The target is a CoA-binding domain-containing protein from Malassezia.

Target sequence: MVSPAEQHAMHQFFRARQYAVVGASADRNKFGNKVLRWYIDRHLNVTPVHPSQSSIEGHMATKTLGDVMDQAPNPYEALTGVSIITPPSVSLKLLQDAISDKRISGFWLQPGAADALVVKWISEQPTDLQKKMIYSGPCILVEGDNLARMTGRL

Starting nanobody, numbered sequentially along the chain: EVQLVESGGGVVQPGGSLRLSCAASGFTLSSYAMYWYRQAAGIERELIAAIYPQGRTLYVDSVKGRFTISRDNSENTMYLQMNSLRAEDTGLYYCARLSVRISDDGNYLSLIWGQGTLVTVSS

Folding the sequences together gives this model.
């Protein structure tokens, strides 16, 4: 069984009103592109985050994750769910920088984004922060539809 | 080498039952998310069930209540018990393991597949 905190995170992720894909890619063979298209195909409000590309799959990109919330009209009420598709060391730095941002209601580290060091770091955080984290192997391409239906988002 | 070998398919009448097996080699099955997919003629493969390292399971609505995914870690084998079979369950059934390759230019997701086992539900 996943921990109670991660189970909470899974059940709450799709209560967010907008989404960000960190590690988005214009290359349709890459995981970050497939995840971006998963959101787009379901008409969910999603922003790709990419350091240098201004647009991916017809959606305007931001250079940083913070920009996604900075652009949102009600970021403290209409919270953001973040899909992370980056190498683990990049994921860890992103989490360390972003975990205290109250505009983010969930972090979903896709398979490959979390290694043992990331998992250990998450386990050392307060329970309230662990309740925002999905990291033990769930993949949005596999489980996203079920979890989104459970919350009524789909 | 990582390999998945499905077995247990066959011909069955509507309402019948089959149990599929997926024997894994080259890795420890219980350490990975494992999936059953099916493919009807002319259609893309569709996910039907998953089992995760912690033992959590997932089913799509069309099979929920009729199919049960399980595993035997001592045999390194995953199973799909299929009950109350319907004609629309006919297809090639695959087991799969998620594979992620981390590279300098990004992460690549793929599934490692077995060869499939055919299930035919007909009167």
């Amino acid at each position: 069984m996943v921990s109670p905190a991660e189970q909470h995170a899974m059940h709450q992720f799709f209560r967010a009103r907008q989404y960000a894909v960190v590690g988005a890619s214009a290359d349709r063979n890459k995981f970050g592109n497939k995840v971006l298209r998963w959101y787009i195909d379901r008409h969910l409000n999603v922003t790709p985050v990419h350091p240098s590309q201004s647009s991916i799959e017809g959606h305007m990109a931001t250079k940083t994750l913070g920009d996604v919330m900075d652009q949102a009209p009600n970021p403290y009420e209409a919270l953001t769910g973040v899909s992370i598709i980056t190498p683990p060391s990049v994921s860890l730095k992103l989490l360390q920088d972003a975990i205290s941002d109250k505009r983010i209601s969930g972090f979903w580290l896709q398979p490959g984004a979390a290694d043992a060091l990331v998992v250990k770091w998450i386990s050392e955080q307060p329970t309230d922060l662990q309740k925002k984290m999905i990291y033990s192997g769930p993949c949005i391409l596999v489980e996203g539809d079920n979890l989104a239906r459970m919350t009524g988002r789909l | 080498e990582v390999q998945l070998v499905e077995s247990g398919g066959g011909v069955v009448q509507p309402g019948g039952s089959l149990r599929l097996s997926c024997a894994a080699s080259g890795f420890t099955l219980s350490s990975y998310a494992m999936y059953w997919y099916r493919q009807a003629a002319g259609i893309e493969r569709e996910l039907i069930a998953a089992i995760y390292p912690q033992g959590r399971t997932l089913y799509v609505d069309s099979v929920k209540g009729r199919f049960t995914i399980s595993r035997d870690n001592s045999e390194n084998t995953m199973y799909l018990q299929m009950n109350s079979l319907r004609a629309e369950d006919t297809g090639l059934y695959y087991c799969a393991r998620l594979s992620v390759r981390i590279s300098d230019d990004g992460n690549y997701l793929s599934l490692i597949w077995g060869q499939g086992t055919l299930v035919t539900v007909s009167s």

All structures and effects on binding described here are computed, not measured.

The first design makes the binder edit Ile102Val in CDR3, where isoleucine rests against the target's Pro87, Pro88 and Gly112. The edit is predicted to boost binding, and this design becomes the current lead. Valine keeps Pro87 and Gly112 but gives up Pro88, while binder Asp105 loses its salt bridge to target Lys30. A smaller side chain may sit more easily against these loops, though the contacts alone do not explain the gain.

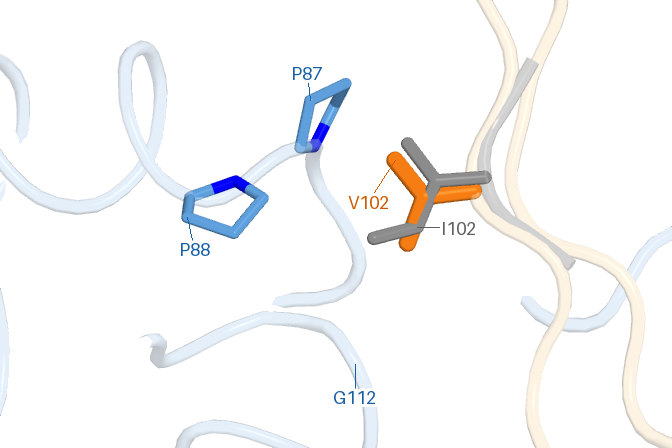
Ile102Val beside target Pro87, Pro88 and Gly112, with the old side chain gray, the new one orange and target residues blue. Throughout, dashed lines are the polar contacts of just the one model drawn; a bond that most other predictions lack is treated as absent in the text.

Next come Gln54Tyr in CDR2 and Asn107Leu and Tyr108Asp in CDR3. Gln54 grazes target Ser136, and Tyr108 lies against target Asn29 and Lys30. Asn107 touches target Ile85 and hydrogen-bonds to the backbones of Phe31 and Thr86. Predicted binding is weaker. Tyr54 reaches target Met1, Leu107 spreads to target Gly112 and Ala113, and Asp108 pairs with Lys30. Losses elsewhere in CDR3, including Asp105's backbone hydrogen bond to Lys30, may outweigh these additions.

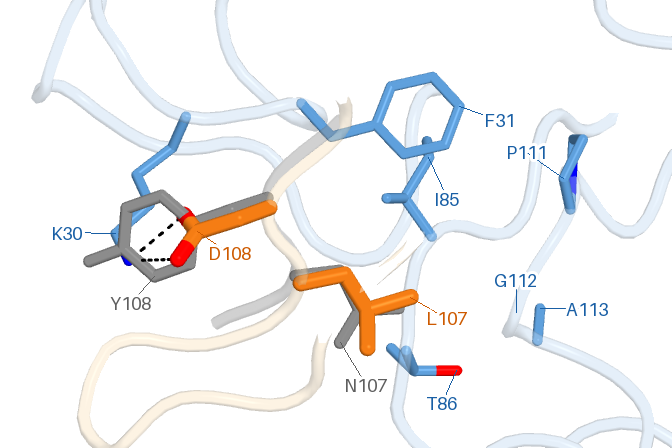
Asn107Leu and Tyr108Asp near target Lys30, Phe31, Ile85 and Thr86.

Arg56Lys and Asp105Gly alter a CDR2 arginine that touches target Val2 and the aspartate bonded to target Lys30. The pair comes out far behind in the prediction, with no reliable placement on the target. Glycine might loosen CDR3, but its effect cannot be separated from the lysine's.

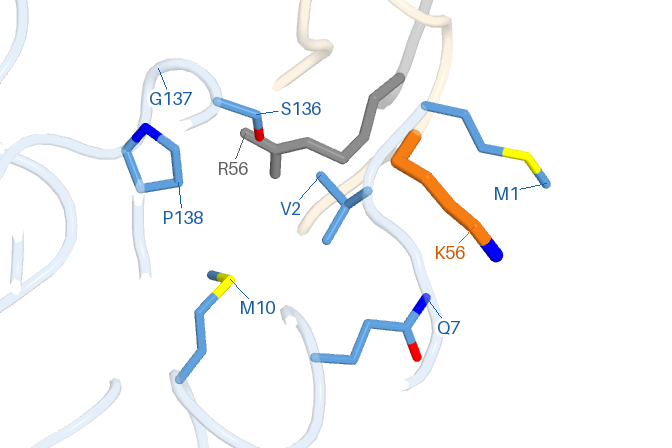
Arg56Lys near target Met1, Val2 and Met10.

Val100Leu and Tyr108Trp enlarge two CDR3 residues: the valine sits against target Phe31, Pro111 and Gly112, the tyrosine against target Asn29 and Lys30. Together they are predicted to diminish binding sharply. The bound arrangement is too uncertain to read, though crowding at either site is plausible.

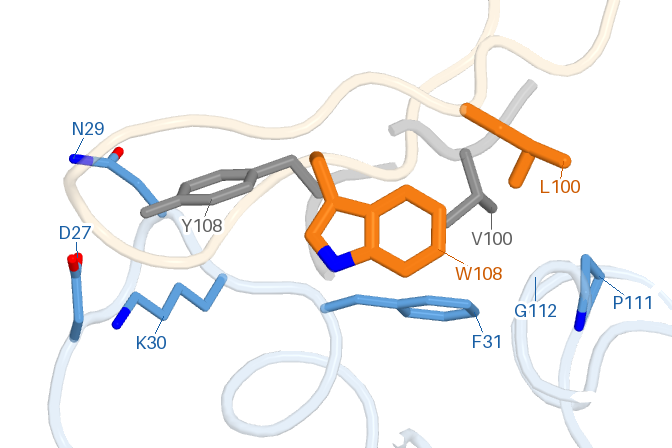
Val100Leu and Tyr108Trp laid onto the current lead's pose, near target Asn29, Lys30, Phe31 and Pro111.

Another design combines Tyr52Asn, Arg56Gly and Gly106Tyr. In CDR2, Tyr52 covers target Gly137 and Pro138 and hydrogen-bonds to Glu143, while Arg56 meets target Val2. Gly106 in CDR3 only brushes target Lys30. Predicted binding is much weaker, and no dependable complex emerges. Losing the ring at 52 is one possible cause, though adding and removing glycines could also reshape the loops.

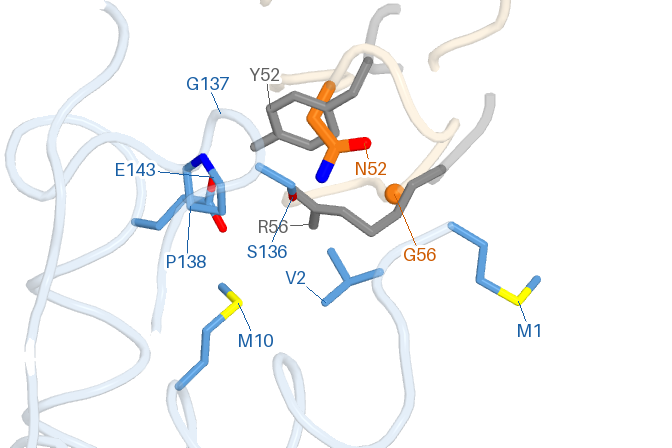
Tyr52Asn and Arg56Gly near target Val2, Gly137, Pro138 and Glu143.

Ala33Asn changes a CDR1 residue with no lasting target contact, and Tyr108Thr removes the ring beside target Asn29 and Lys30. This design comes out ahead in the prediction and becomes the current lead. Asn33 hydrogen-bonds to the backbone of target Gly137, while Thr108 only skims the target. Binder Asp105 regains its salt bridge to Lys30, and Gly106 replaces it as that lysine's backbone hydrogen-bond partner. The new polar anchor at 33 may help, but neither edit is tested alone.

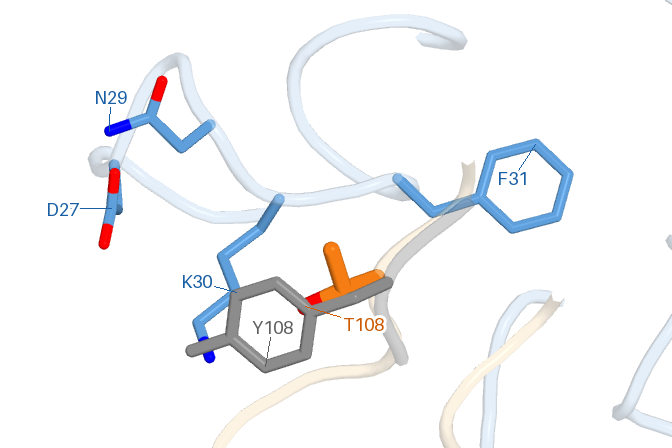
Tyr108Thr beside target Asp27, Asn29, Lys30 and Phe31.

Asn107Phe and Leu109Met replace two CDR3 residues that lean on target Phe31, with Asn107 also touching target Ile85. Predicted binding is stronger, and both edits are carried forward. Phe107 keeps the backbone-to-backbone hydrogen bond with Phe31 and extends over target Thr86, Pro87, Gly112 and Ala113. Met109 adds target Leu141 and a backbone hydrogen bond to Lys34. Burying more nonpolar surface may be the benefit, even as binder Gln54 loses its hydrogen bonds and Arg56 its salt bridge to target Glu143.

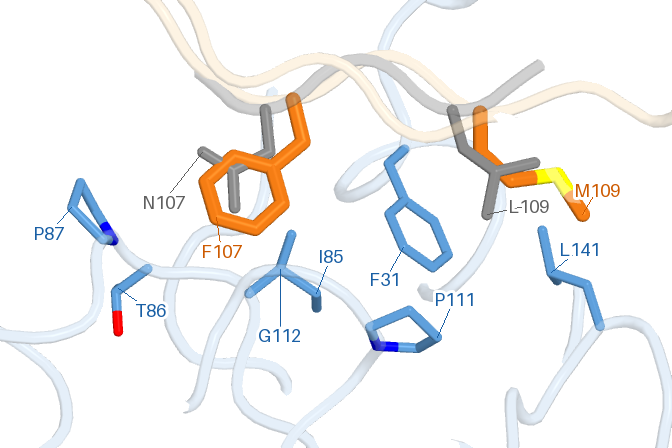
Asn107Phe and Leu109Met among target Phe31, Ile85, Pro87 and Leu141.

Tyr52Thr, made alone, replaces the ring that lies on target Gly137 and Pro138 and bonds to Glu143. It is predicted to diminish binding greatly, leaving the nanobody without a trustworthy position. Threonine has a hydroxyl too, but is probably too short to cover that loop and reach the glutamate.

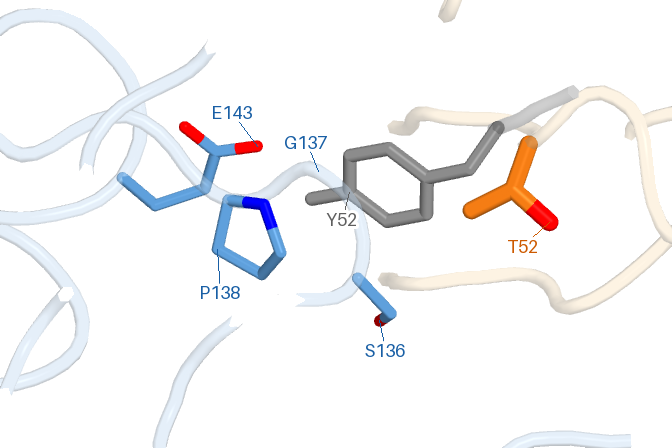
Tyr52Thr laid onto the current lead's pose, near target Gly137, Pro138 and Glu143.

Arg56Ser shortens a side chain that now touches target Met1 and Val2. The edit is predicted to boost binding and joins the current lead. Serine keeps both neighbors, so the contacts offer no clear explanation. With its salt bridge already gone, the long, charged arginine may have been costly to hold in place for little return.

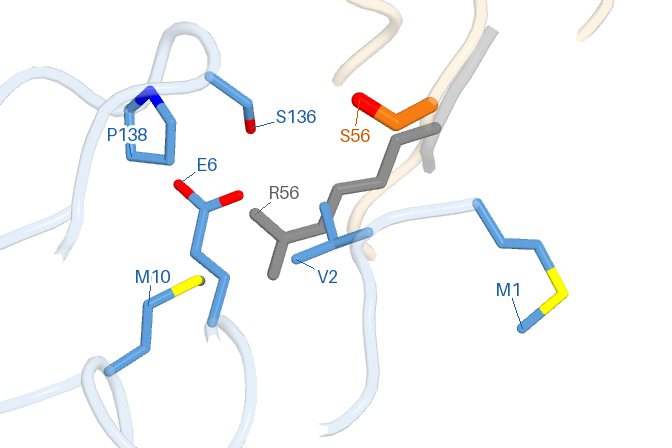
Arg56Ser near target Met1, Val2, Glu6 and Met10.

Leu29Ile in CDR1 comes with Gln54Asn and Leu58Tyr in CDR2. Of the old residues, only Leu58 has steady partners, target Met10 and Glu143. The combination comes out ahead in the prediction and takes over as the current lead. Tyr58 keeps those partners and adds target Leu147, while Asn54 grazes target Ser136 and Ile29 makes no lasting contact. The ring's longer reach along the target helix is a likely contributor, although it is not isolated.

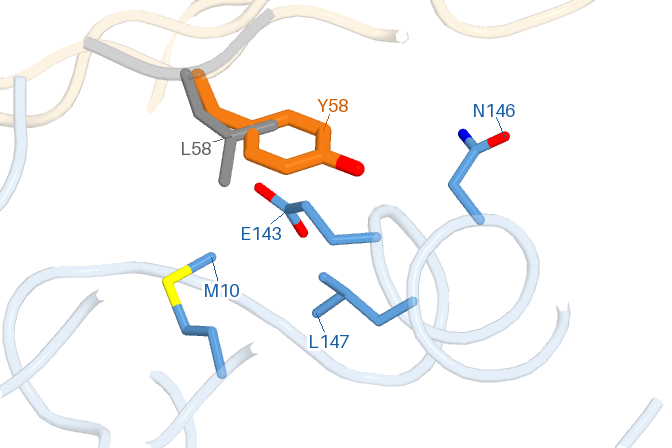
Leu58Tyr against target Met10, Glu143, Asn146 and Leu147.

Tyr58Phe removes the hydroxyl from the ring resting on target Met10, Glu143 and Leu147. Predicted binding is about the same, so the current lead keeps tyrosine. Phenylalanine holds the same contacts and also touches target Asn146, suggesting that the hydroxyl contributes little here.

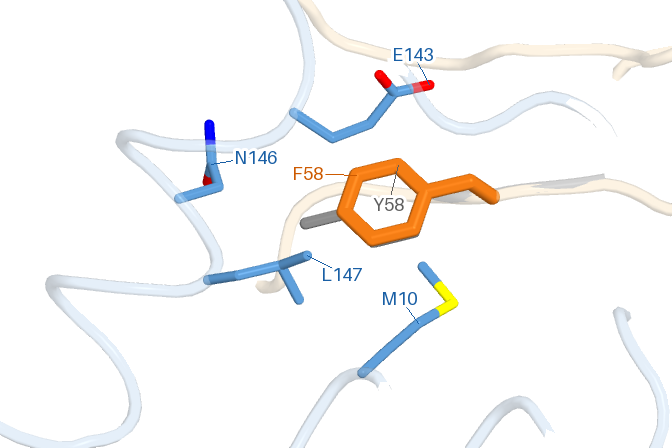
Tyr58Phe against target Met10, Glu143, Asn146 and Leu147.

Arg101Glu, Ser103Gly and Phe107Ser all fall in CDR3. The first two positions have no steady target partner, whereas Phe107 spans target Phe31, Ile85 through Pro87, Gly112 and Ala113. The prediction is essentially unchanged, and the edits are not kept. Ser107 retains only the contact and backbone hydrogen bond with Phe31. The ring may therefore matter less than its broad footprint suggests, unless the other edits compensate for its loss.

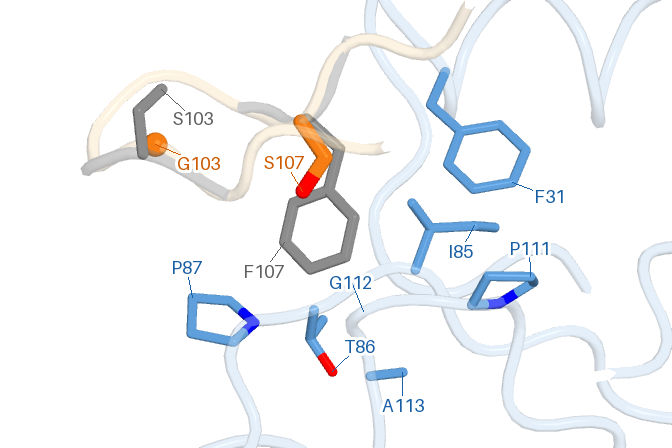
Phe107Ser and Ser103Gly with target Phe31, Ile85, Pro87 and Gly112.

Tyr52Glu and Ser56Tyr change the tyrosine contacting target Val2, Gly137, Pro138 and Glu143 and the serine beside target Met1 and Val2. This design falls far behind in the prediction and yields no credible bound structure. Glutamate would remove the ring and put a negative charge near Glu143, and extra bulk at 56 may add to the difficulty.

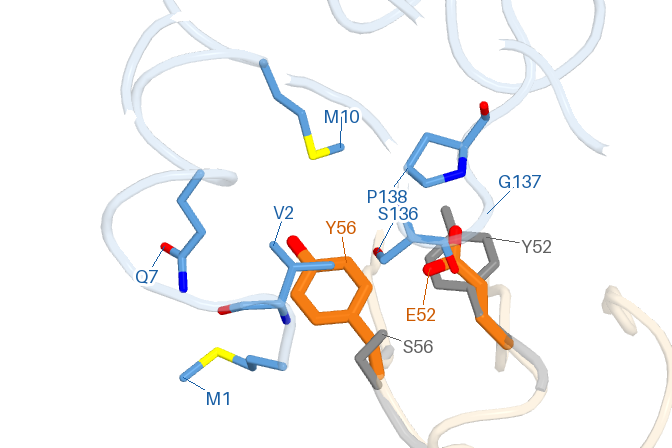
Tyr52Glu and Ser56Tyr laid onto the current lead's pose, near target Met1, Val2, Gly137 and Pro138.

Tyr52His puts a smaller, more polar ring in place of the tyrosine between target Val2, Pro138 and Glu143. Predicted binding is far weaker. Histidine still meets target Gly137 and Pro138 and hydrogen-bonds to Glu143, but it no longer nestles against Val2 or Glu143, and binder Met109 loses its packing against target Lys34. A ring and a hydrogen bond are apparently not enough without tyrosine's size and reach.

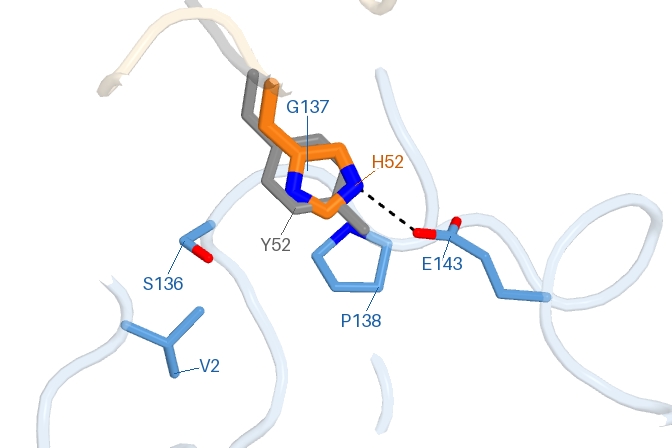
Tyr52His among target Val2, Gly137, Pro138 and Glu143.

Ser56Arg and Met109Leu restore two starting residues, alongside Phe107Gly. Ser56 touches target Met1 and Val2, Met109 meets target Phe31, Lys34 and Leu141, and Phe107 covers the target loops around Ile85 and Gly112. The edits are predicted to diminish binding substantially. Arg56 touches only Val2, Leu109 only Phe31, and Gly107 keeps just its backbone hydrogen bond. Since serine at 107 was tolerated in another combination, the reversions or glycine's flexibility may matter more than the missing ring.

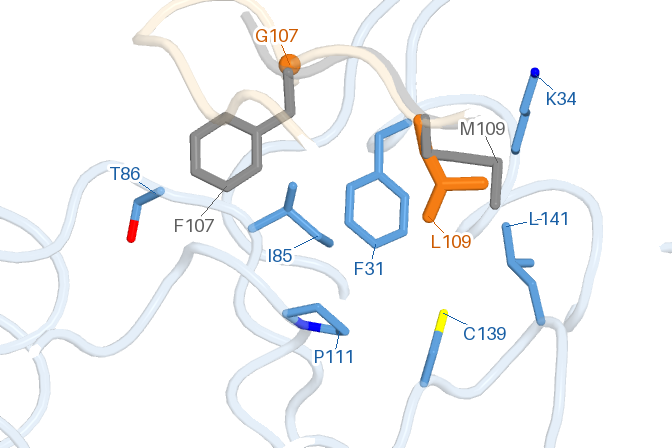
Phe107Gly and Met109Leu near target Phe31, Lys34, Ile85 and Leu141.

The best design overall carries Leu29Ile, Ala33Asn, Gln54Asn, Arg56Ser, Leu58Tyr, Ile102Val, Asn107Phe, Tyr108Thr and Leu109Met. Its predicted binding is far stronger than the starting nanobody's, and its interface is modelled with confidence.

Final sequence: EVQLVESGGGVVQPGGSLRLSCAASGFTISSYNMYWYRQAAGIERELIAAIYPNGSTYYVDSVKGRFTISRDNSENTMYLQMNSLRAEDTGLYYCARLSVRVSDDGFTMSLIWGQGTLVTVSS

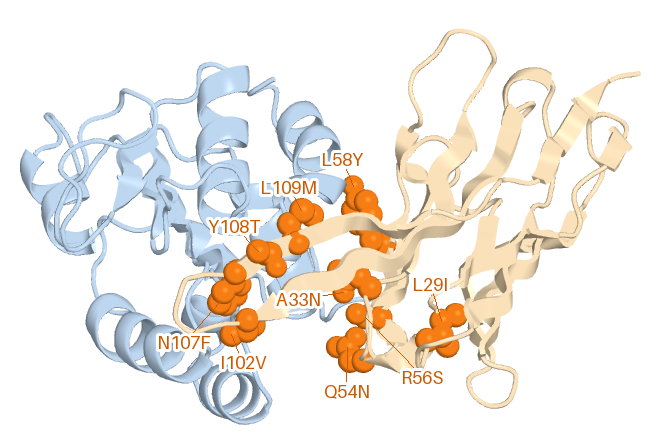
The whole final complex, with the target pale blue, the binder pale orange and side chains that differ from the start as orange spheres.

Against this target, the predictions most clearly favor tyrosine at binder position 52, covering target Gly137 and Pro138 and bonding to Glu143. Nearby, they favor a small serine over arginine at 56 and accept either tyrosine or phenylalanine at 58, against target Met10 and Leu147. Asn33 supplies a hydrogen bond to the target backbone, though its separate value is untested.

In CDR3, the favored surface is mostly nonpolar: Leu98 and Val100 on target Pro111, a compact valine at 102 on target Pro87 and Gly112, and methionine at 109 reaching target Leu141. Binder Asp105 adds a salt bridge to target Lys30. Position 107 holds a backbone hydrogen bond to target Phe31 and accommodates phenylalanine, but may not require it.

The predictions argue most firmly against replacing Tyr52, even with histidine. Glycine at 105 or 107 and larger side chains at 100 and 108 also warrant caution, although that evidence comes only from combined edits.